# An antibody Fv against a bacterial tyrosine phosphatase

The target is the low molecular weight protein-tyrosine-phosphatase of Erysipelothrix rhusiopathiae.

Target sequence: MKHILFVCLGNICRSPMAEGIFKNLYGDQYVVGSAATSSWEHGNPVHPGTASILEEMGVSTDGLSSTQIKINDFYEYDYIIGMDKRNVENILKIAPKGTEHKVYLFLDLVDDLKGQEVPDPYYTGDFEETKNLILQGSHAWNQFLTKKE

Starting Fv, numbered sequentially along each chain: VH: DVQLQESGPSLVKPSQTLSLTCSVTGDSITDDPYSWIRKFPGNRLEYMGYVIYDGSAGYNPSLKSRISITRDTSKNQYYLDLNSVTTEDTATYYCANPPLLYWGQGTLVTVSA VL: DIVLTQSPATLSVTPGNSVSLSCRASQSLRNALHWYQQKSHESPRLLIKYASMLESGIPSRFSGSGSGTDFTLSINSVETEDFGMYFCQQHFEPPATFGGGTKLEIK

Here is the predicted structure of the unmutated complex.
Amino acid sequence: MKHILFVCLGNICRSPMAEGIFKNLYGDQYVVGSAATSSWEHGNPVHPGTASILEEMGVSTDGLSSTQIKINDFYEYDYIIGMDKRNVENILKIAPKGTEHKVYLFLDLVDDLKGQEVPDPYYTGDFEETKNLILQGSHAWNQFLTKKE
Amino acid sequence: DVQLQESGPSLVKPSQTLSLTCSVTGDSITDDPYSWIRKFPGNRLEYMGYVIYDGSAGYNPSLKSRISITRDTSKNQYYLDLNSVTTEDTATYYCANPPLLYWGQGTLVTVSA
Amino acid sequence: DIVLTQSPATLSVTPGNSVSLSCRASQSLRNALHWYQQKSHESPRLLIKYASMLESGIPSRFSGSGSGTDFTLSINSVETEDFGMYFCQQHFEPPATFGGGTKLEIK
Repeated sequence: MKHILFVCLGNICRSPMAEGIFKNLYGDQYVVGSAATSSWEHGNPVHPGTASILEEMGVSTDGLSSTQIKINDFYEYDYIIGMDKRNVENILKIAPKGTEHKVYLFLDLVDDLKGQEVPDPYYTGDFEETKNLILQGSHAWNQFLTKKE
Repeated sequence: DVQLQESGPSLVKPSQTLSLTCSVTGDSITDDPYSWIRKFPGNRLEYMGYVIYDGSAGYNPSLKSRISITRDTSKNQYYLDLNSVTTEDTATYYCANPPLLYWGQGTLVTVSA
Repeated sequence: DIVLTQSPATLSVTPGNSVSLSCRASQSLRNALHWYQQKSHESPRLLIKYASMLESGIPSRFSGSGSGTDFTLSINSVETEDFGMYFCQQHFEPPATFGGGTKLEIK
């Protein structure tokens, strides 16, 4: 069973949405978590915009709170997936030797979105745009992961 | 901990550009968002805008045609430019990061002929 | 823009008594409402985040409650250091907005 960690700056908007959506679609096949590259939201709840998206899909936000990525996460997870290029850069800065190959950019597996980033709805205000990109990326990631089985 | 210090002129003439600097110590401006906020006479607070790690900025629509927020990571500074000021832009200006947790002490800018 | 209406504008209290400050939003914020204190000649200080979470280092006599459109900041047994301005602030949607403030003053 593959372990998958979604990572964004604050772990209140993008990565909790990805965690919730991925668990909802494929949860029995994977162990899924999320984390932040920064610490300033530590312990804070999911943003109400993300909570609304997940609740509309029937996904509970209970137990979701922001946590910063830790060194042990590189050993616990098989894939560590940044929502944007800065997330990936910061994950790689702390990656232990030999674990760098686990680090990916979320949309790289979507053919027409390779190299693109998931927008931060904290600043854009557009949680639906972020949801739609996360749905596309989640589908692509599941296809990739089932082929690697 | 983060320390923020605003600097710039205390007096600006109408129609000129108000330019302020926020100097940051104890943190890097590369990842954290940095914001400008102003407090008018009478205690009304207005969020002006932000800049993030890649230089992208977002502005309060009320100021969008007049405002620019930029950064210089080599100096650990970020900047506010407000064009075409009037006496109604007289306020105490603050910088803050991450969103609104650590605030500078503020700088009063008076717009007067 | 989301409008935050604070009441009362001024609240006079004798130290040792308890008070409640109101913030009402023009639309639901769910829990995305924060409270700040600003004393004379100081910058704003975060007290309560996400309607009810006490910020680290803030005395436990401060508490927040409410969700949706109606929010309350409560101060049990007001101390002399608590006098000053109190602002609510939302980050539910851009742009962030502030309430007009409540002045807490000695009776």

All structures and binding changes here are computed predictions, not measurements.

## The heavy-chain loops and the light-chain framework

Problem: How would binding shift if the starting design took on heavy-chain P33M and Y50L with light-chain K49S?

Solution: It would likely weaken sharply, so the starting design stays. Heavy-chain Pro33 in CDR-H1 and Tyr50 in CDR-H2 rest against target Tyr123, while light-chain framework Lys49 hydrogen-bonds to target Asn44. The variant cannot be placed reliably on the target, so its contacts are unknown, and no single replacement can be blamed.

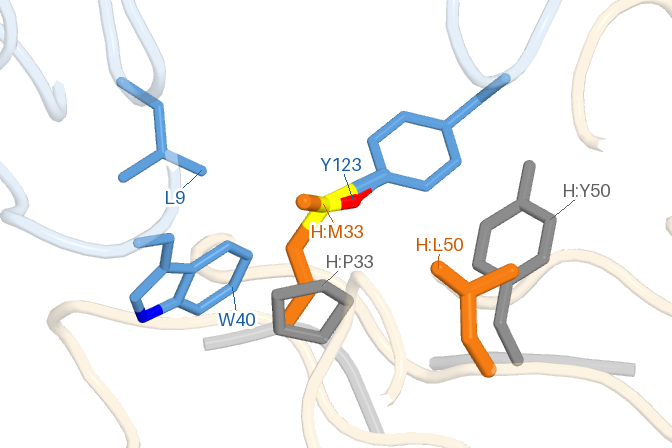
Heavy-chain P33M and Y50L near target Leu9, Trp40 and Tyr123, with old side chains gray, new ones orange and target residues blue. These views use one predicted model apiece and draw its polar contacts as dashes; only those that persist from model to model count as bonds in the text.

Problem: Is the interaction likely to be reinforced by heavy-chain Y53W and P99Y with light-chain N31L and K49L?

Solution: No, it is likely much undermined, and the set is dropped. Originally, heavy-chain Tyr53 lies against target Arg86, and heavy-chain Pro99 in CDR-H3 against target Trp40 and Tyr122. Light-chain Asn31 only grazes the target. Larger rings may crowd the interface, and leucine cannot make light-chain Lys49's hydrogen bond, but the modelled complex is too uncertain to confirm either explanation.

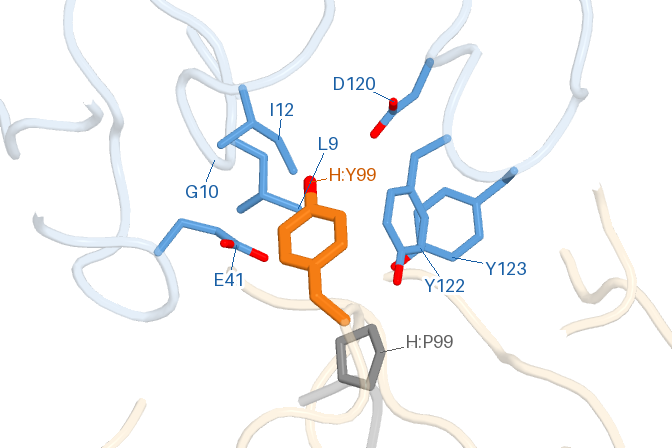
Heavy-chain P99Y with target residues including Asp120, Tyr122 and Tyr123.

## The light-chain loops

Problem: Does light-chain R30Y make this a better binder?

Solution: No, it is predicted to make a far worse one. Light-chain Arg30, in CDR-L1, touches target Pro48, hydrogen-bonds to target Ser52 and forms a salt bridge with target Glu55. Tyrosine yields no dependable binding geometry, plausibly because it lacks the positive charge that pairs with this helix. Arginine stays.

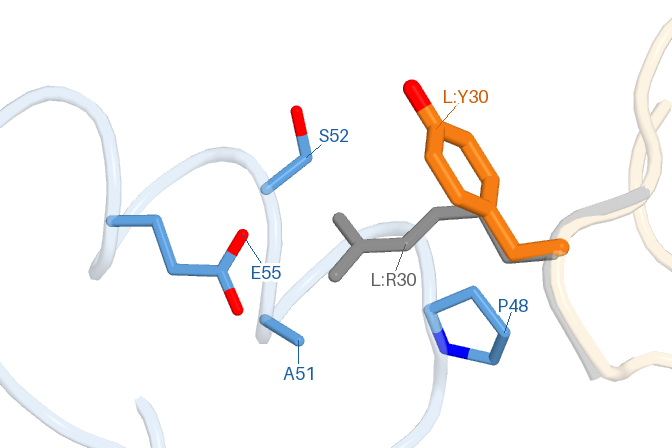
Light-chain R30Y beside target Pro48, Ser52 and Glu55.

Problem: How would binding shift with light-chain R30A, Y50D and F92L?

Solution: It would likely weaken greatly, so none is kept. Before replacement, light-chain Tyr50 in CDR-L2 hydrogen-bonds to target Glu41 and covers target Asn44 and Pro45, while light-chain Phe92 meets target Pro48. The new contacts are unresolved. Alanine cannot keep the salt bridge to target Glu55, and aspartate may be repelled by target Glu41.

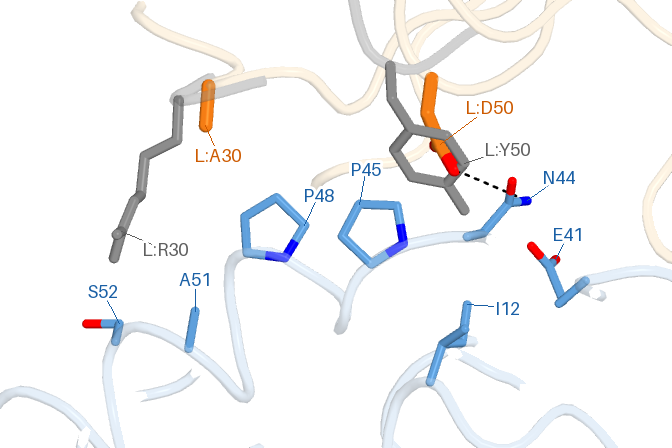
Light-chain Y50D and R30A with target Glu41, Asn44, Pro45, Pro48 and Ser52.

Problem: Is the interaction likely to be reinforced by light-chain P94N?

Solution: No, it is likely severely undermined. Light-chain Pro94, in CDR-L3, sits against target Gly125, whereas the asparagine variant finds no convincing fit. Proline restricts the backbone, so it may hold this loop in a useful shape. The starting design remains the best design so far.

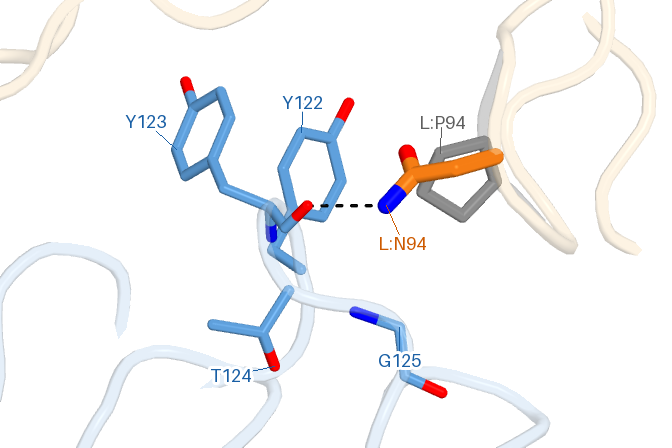
Light-chain P94N beside target Tyr122, Tyr123, Thr124 and Gly125.

## Around target Trp40, Arg86 and Tyr123

Problem: Do heavy-chain D32N and L101Q with light-chain A96W make this a better binder?

Solution: Yes, they are predicted to, and all are carried forward. Heavy-chain Asn32 settles against target Trp40, which the aspartate only brushes, and heavy-chain Gln101 just reaches the same ring, unlike leucine. Light-chain Trp96 meets target Tyr122 and Tyr123, where alanine makes no steady contact.

Elsewhere, heavy-chain Asp31 gains a salt bridge to target Lys93, though heavy-chain Pro99 and light-chain His91 lose packing against target Tyr122. Better coverage of the target's aromatic rings may explain the gain, but the credit belongs to the whole set.

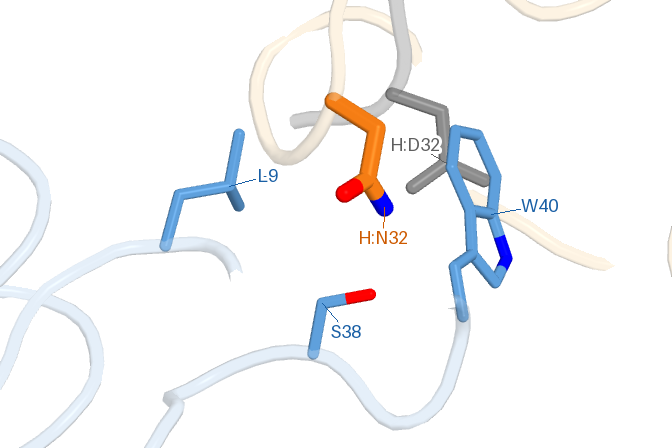
Heavy-chain D32N near target Leu9, Ser38 and Trp40.

Problem: How would binding shift with heavy-chain Y50F, Y53L and Q101E plus light-chain F92I?

Solution: It would probably stay about the same, and the best design so far stands. Heavy-chain Phe50 still meets target Tyr123, light-chain Ile92 still meets target Pro48, and heavy-chain Glu101 still skims target Trp40. Heavy-chain Leu53 keeps target Arg86 and picks up target Leu9, but loses target Asp84 and a hydrogen bond to target Glu117. Largely preserved packing may be why so little shifts.

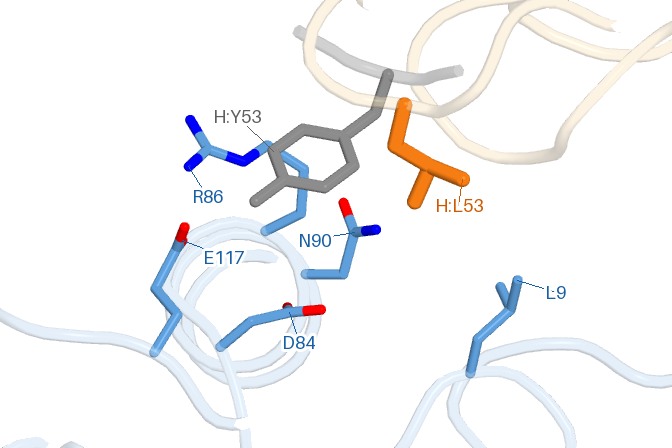
Heavy-chain Y53L among target Leu9, Asp84, Arg86 and Glu117.

Problem: Is the interaction likely to be reinforced by heavy-chain I52Y?

Solution: Yes, it is likely greatly reinforced, and this becomes the best design so far. Isoleucine at this CDR-H2 position has no lasting contact with the target. Tyrosine hydrogen-bonds to target Arg14 and Asp120 and lies against target Asp120 and Tyr123. Its ring appears to span the gap, delivering a hydroxyl that can both donate and accept hydrogen bonds. Neighbouring heavy-chain Tyr53 also trades its bond to target Glu117 for one to target Arg14. Made alone, this replacement earns the credit.

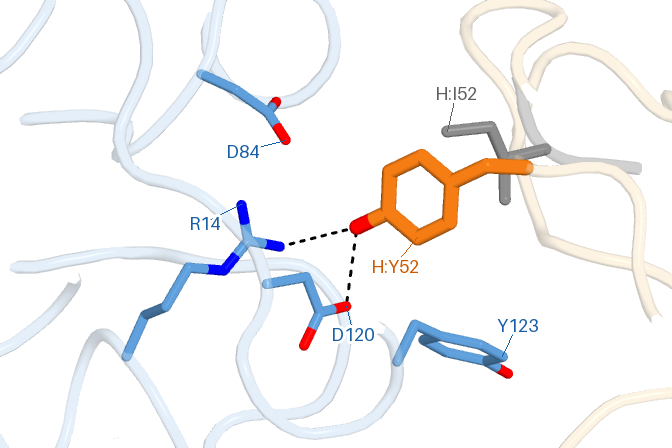
Heavy-chain I52Y with target Arg14, Asp84, Asp120 and Tyr123.

Problem: Do heavy-chain T30D and Y52K with light-chain F92Y and W96A make this a better binder?

Solution: No, the prediction is a far worse one, and the set is discarded. Heavy-chain Lys52 loses the tyrosine's hold on target Arg14, Asp120 and Tyr123, and light-chain Ala96 no longer reaches target Tyr122 or Tyr123. In contrast, heavy-chain Asp30 forms a salt bridge with target Arg86, and light-chain Tyr92 keeps target Pro48. The lost aromatic side chains are therefore the likelier causes.

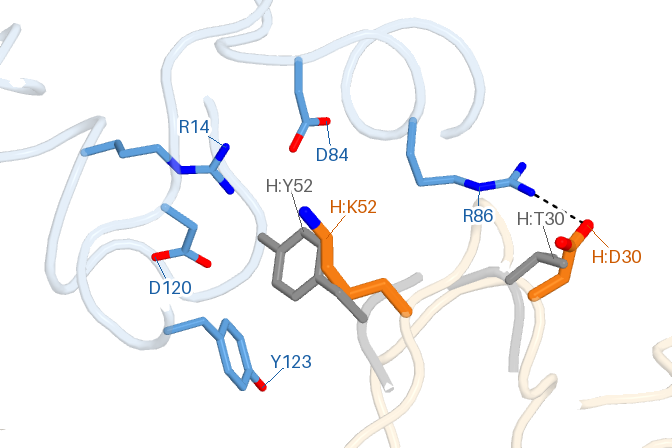
Heavy-chain Y52K and T30D with target Arg14, Arg86, Asp120 and Tyr123.

Problem: How would binding shift with heavy-chain P33A and Y34W plus light-chain F92L?

Solution: It would likely weaken, so the set is not adopted. Heavy-chain Ala33 keeps target Tyr123 but loses target Leu9. Light-chain Leu92 keeps target Pro48 and adds a backbone hydrogen bond to target His47. Heavy-chain Trp34 engages target Trp40 more fully than tyrosine does, yet heavy-chain Val2 and Asp27 lose that ring. The bulkier side chain may gain its contact at their expense.

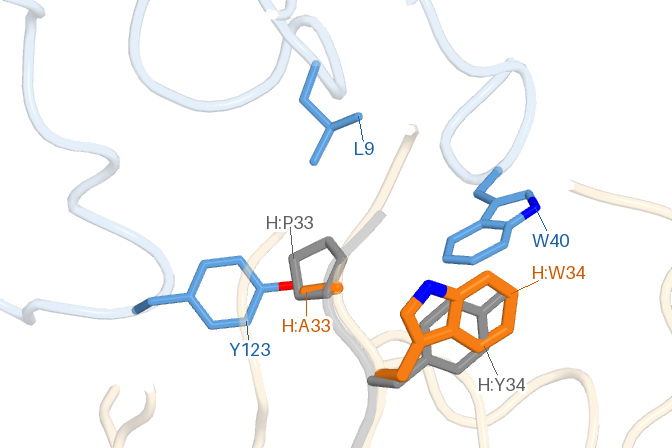
Heavy-chain P33A and Y34W near target Leu9, Trp40 and Tyr123.

## Around target Asn44, His47 and Tyr122

Problem: Is the interaction likely to be reinforced by heavy-chain T30D, P33A and P98G with light-chain H91D?

Solution: Yes, it is likely reinforced, and all join the best design so far. Light-chain Asp91, in CDR-L3, keeps histidine's backbone hydrogen bond to target His47 and its packing against target Tyr122. It also adds a hydrogen bond to that tyrosine, whose hydroxyl is a natural partner for a carboxylate.

The heavy-chain replacements shed contacts: Asp30 keeps only its backbone bond to target Arg86, Ala33 loses target Leu9, and Gly98 merely grazes target Trp40. Meanwhile, heavy-chain Asp31, Tyr34 and Tyr53 gain contacts with target Lys93, Trp40 and Asn87, respectively. Removing prolines may let the loops settle differently, though no replacement's effect is isolated.

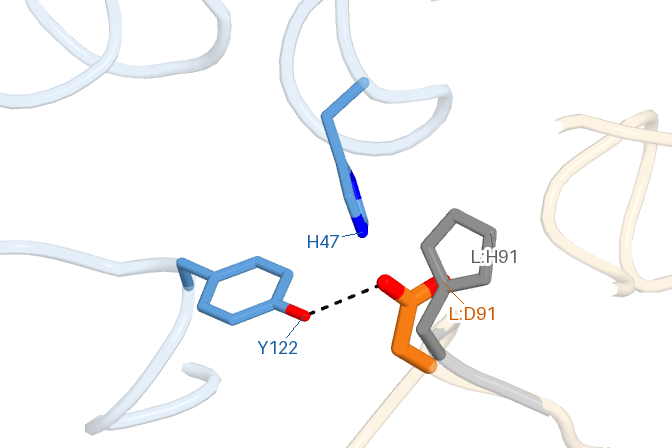
Light-chain H91D with target His47 and Tyr122.

Problem: Does light-chain K49N make this a better binder?

Solution: No, it is predicted to be much the same, and lysine stays. Asparagine preserves the hydrogen bond to target Asn44, and light-chain Met53 takes over the packing there. This framework position does not seem to need a positive charge.

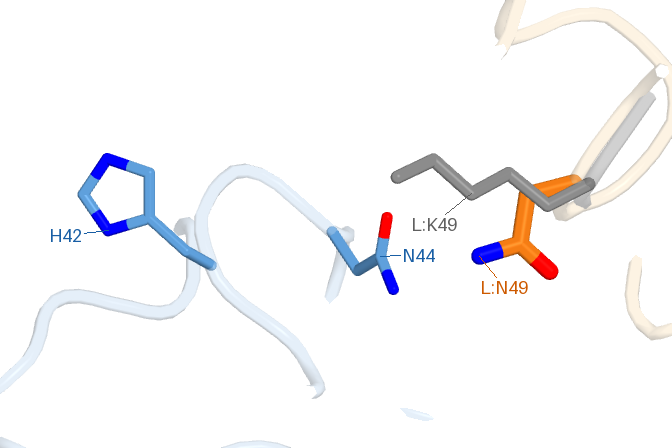
Light-chain K49N beside target His42 and Asn44.

## CDR-H2 and CDR-H3

Problem: How would binding shift with heavy-chain Y53F and G98A plus light-chain D91N and F92S?

Solution: It would likely weaken sharply, so none is retained. Heavy-chain Phe53 lacks the hydroxyl and loses hydrogen bonds to target Arg14, Asp84 and Asn87. Light-chain Ser92 gives up target Pro48. Light-chain Asn91 keeps the aspartate's contacts, and heavy-chain Ala98 only skims the target. Both losses may matter, though leucine at heavy-chain 53 is tolerated in an earlier set, so the hydroxyl's value may depend on its surroundings.

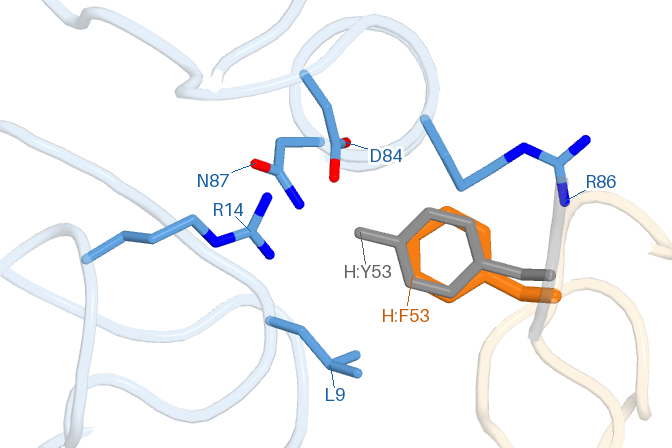
Heavy-chain Y53F among target Leu9, Arg14, Asp84, Arg86 and Asn87.

Problem: Is the interaction likely to be reinforced by heavy-chain Y34V, Y52N, G98K and Q101L?

Solution: No, it is likely undermined, and the set is dropped. Heavy-chain Asn52 loses the bonds to target Arg14 and Asp120, probably because it is too short. Heavy-chain Val34 loses target Trp40, and heavy-chain Leu101 cannot make the hydrogen bond that glutamine now forms with that residue's backbone. Heavy-chain Lys98 does lie against target Trp40, but apparently not to enough effect.

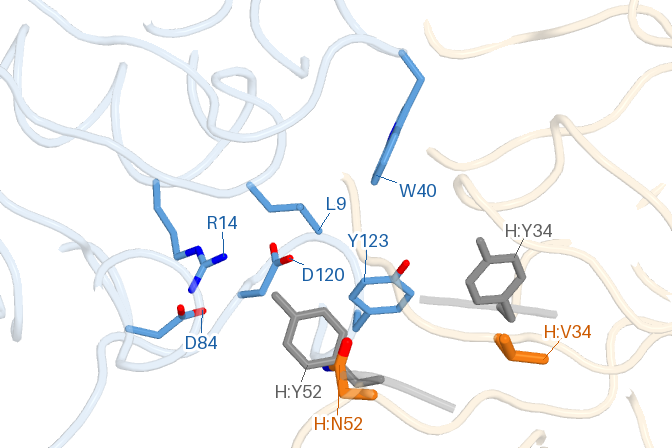
Heavy-chain Y52N and Y34V with target Arg14, Trp40, Asp120 and Tyr123.

Problem: Do heavy-chain Y50D, Y52D and Q101N make this a better binder?

Solution: No, a far worse one is expected, and the best design so far stands. Heavy-chain Asp50 still touches target Tyr123, and heavy-chain Asn101 keeps the bond to the backbone of target Trp40. Heavy-chain Asp52, however, loses target Arg14 and Asp120 and scarcely reaches target Tyr123. That loss is the likeliest cause, perhaps compounded by negative charge near target Asp120.

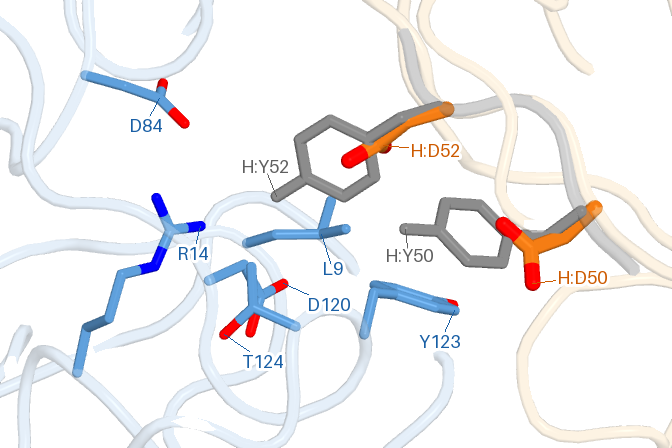
Heavy-chain Y52D and Y50D with target Arg14, Asp84, Asp120 and Tyr123.

## The whole interface

The overall best design carries heavy-chain T30D, D32N, P33A, I52Y, P98G and L101Q with light-chain H91D and A96W. It is predicted to bind far better than the starting design, and its interface is modelled with confidence.

Final sequence: VH: DVQLQESGPSLVKPSQTLSLTCSVTGDSIDDNAYSWIRKFPGNRLEYMGYVYYDGSAGYNPSLKSRISITRDTSKNQYYLDLNSVTTEDTATYYCANGPLQYWGQGTLVTVSA VL: DIVLTQSPATLSVTPGNSVSLSCRASQSLRNALHWYQQKSHESPRLLIKYASMLESGIPSRFSGSGSGTDFTLSINSVETEDFGMYFCQQDFEPPWTFGGGTKLEIK

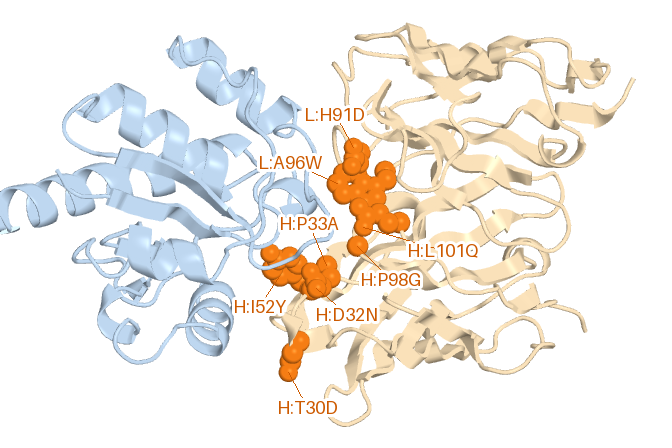
The final complex, with the target pale blue, the binder pale orange and side chains that differ from the start as orange spheres.

The predictions most clearly favor tyrosine at heavy-chain 52, which reaches target Arg14 and Asp120 while resting against target Tyr123. Every set that puts lysine, asparagine or aspartate there fares worse. Beside it, heavy-chain Tyr53 extends the hydrogen bonding to target Asp84 and Asn87.

They also favor covering the target's aromatic rings, although this evidence comes from combined replacements. Light-chain Trp96 and the hydrogen-bonding Asp91 meet target Tyr122, heavy-chain Ala33 and Tyr50 meet target Tyr123, and heavy-chain Asn32, Tyr34, Pro99 and Gln101 surround target Trp40.

On the light chain, the predictions favor keeping the positive Arg30 opposite target Glu55, Pro94 against target Gly125, a hydrophobic side chain at 92 over target Pro48, and a hydrogen-bonding one at 49 for target Asn44. They argue against replacing light-chain Arg30 or Pro94 and, less directly, against trading contacting aromatic rings for short polar side chains or enlarging heavy-chain 34 and 99 beside target Trp40.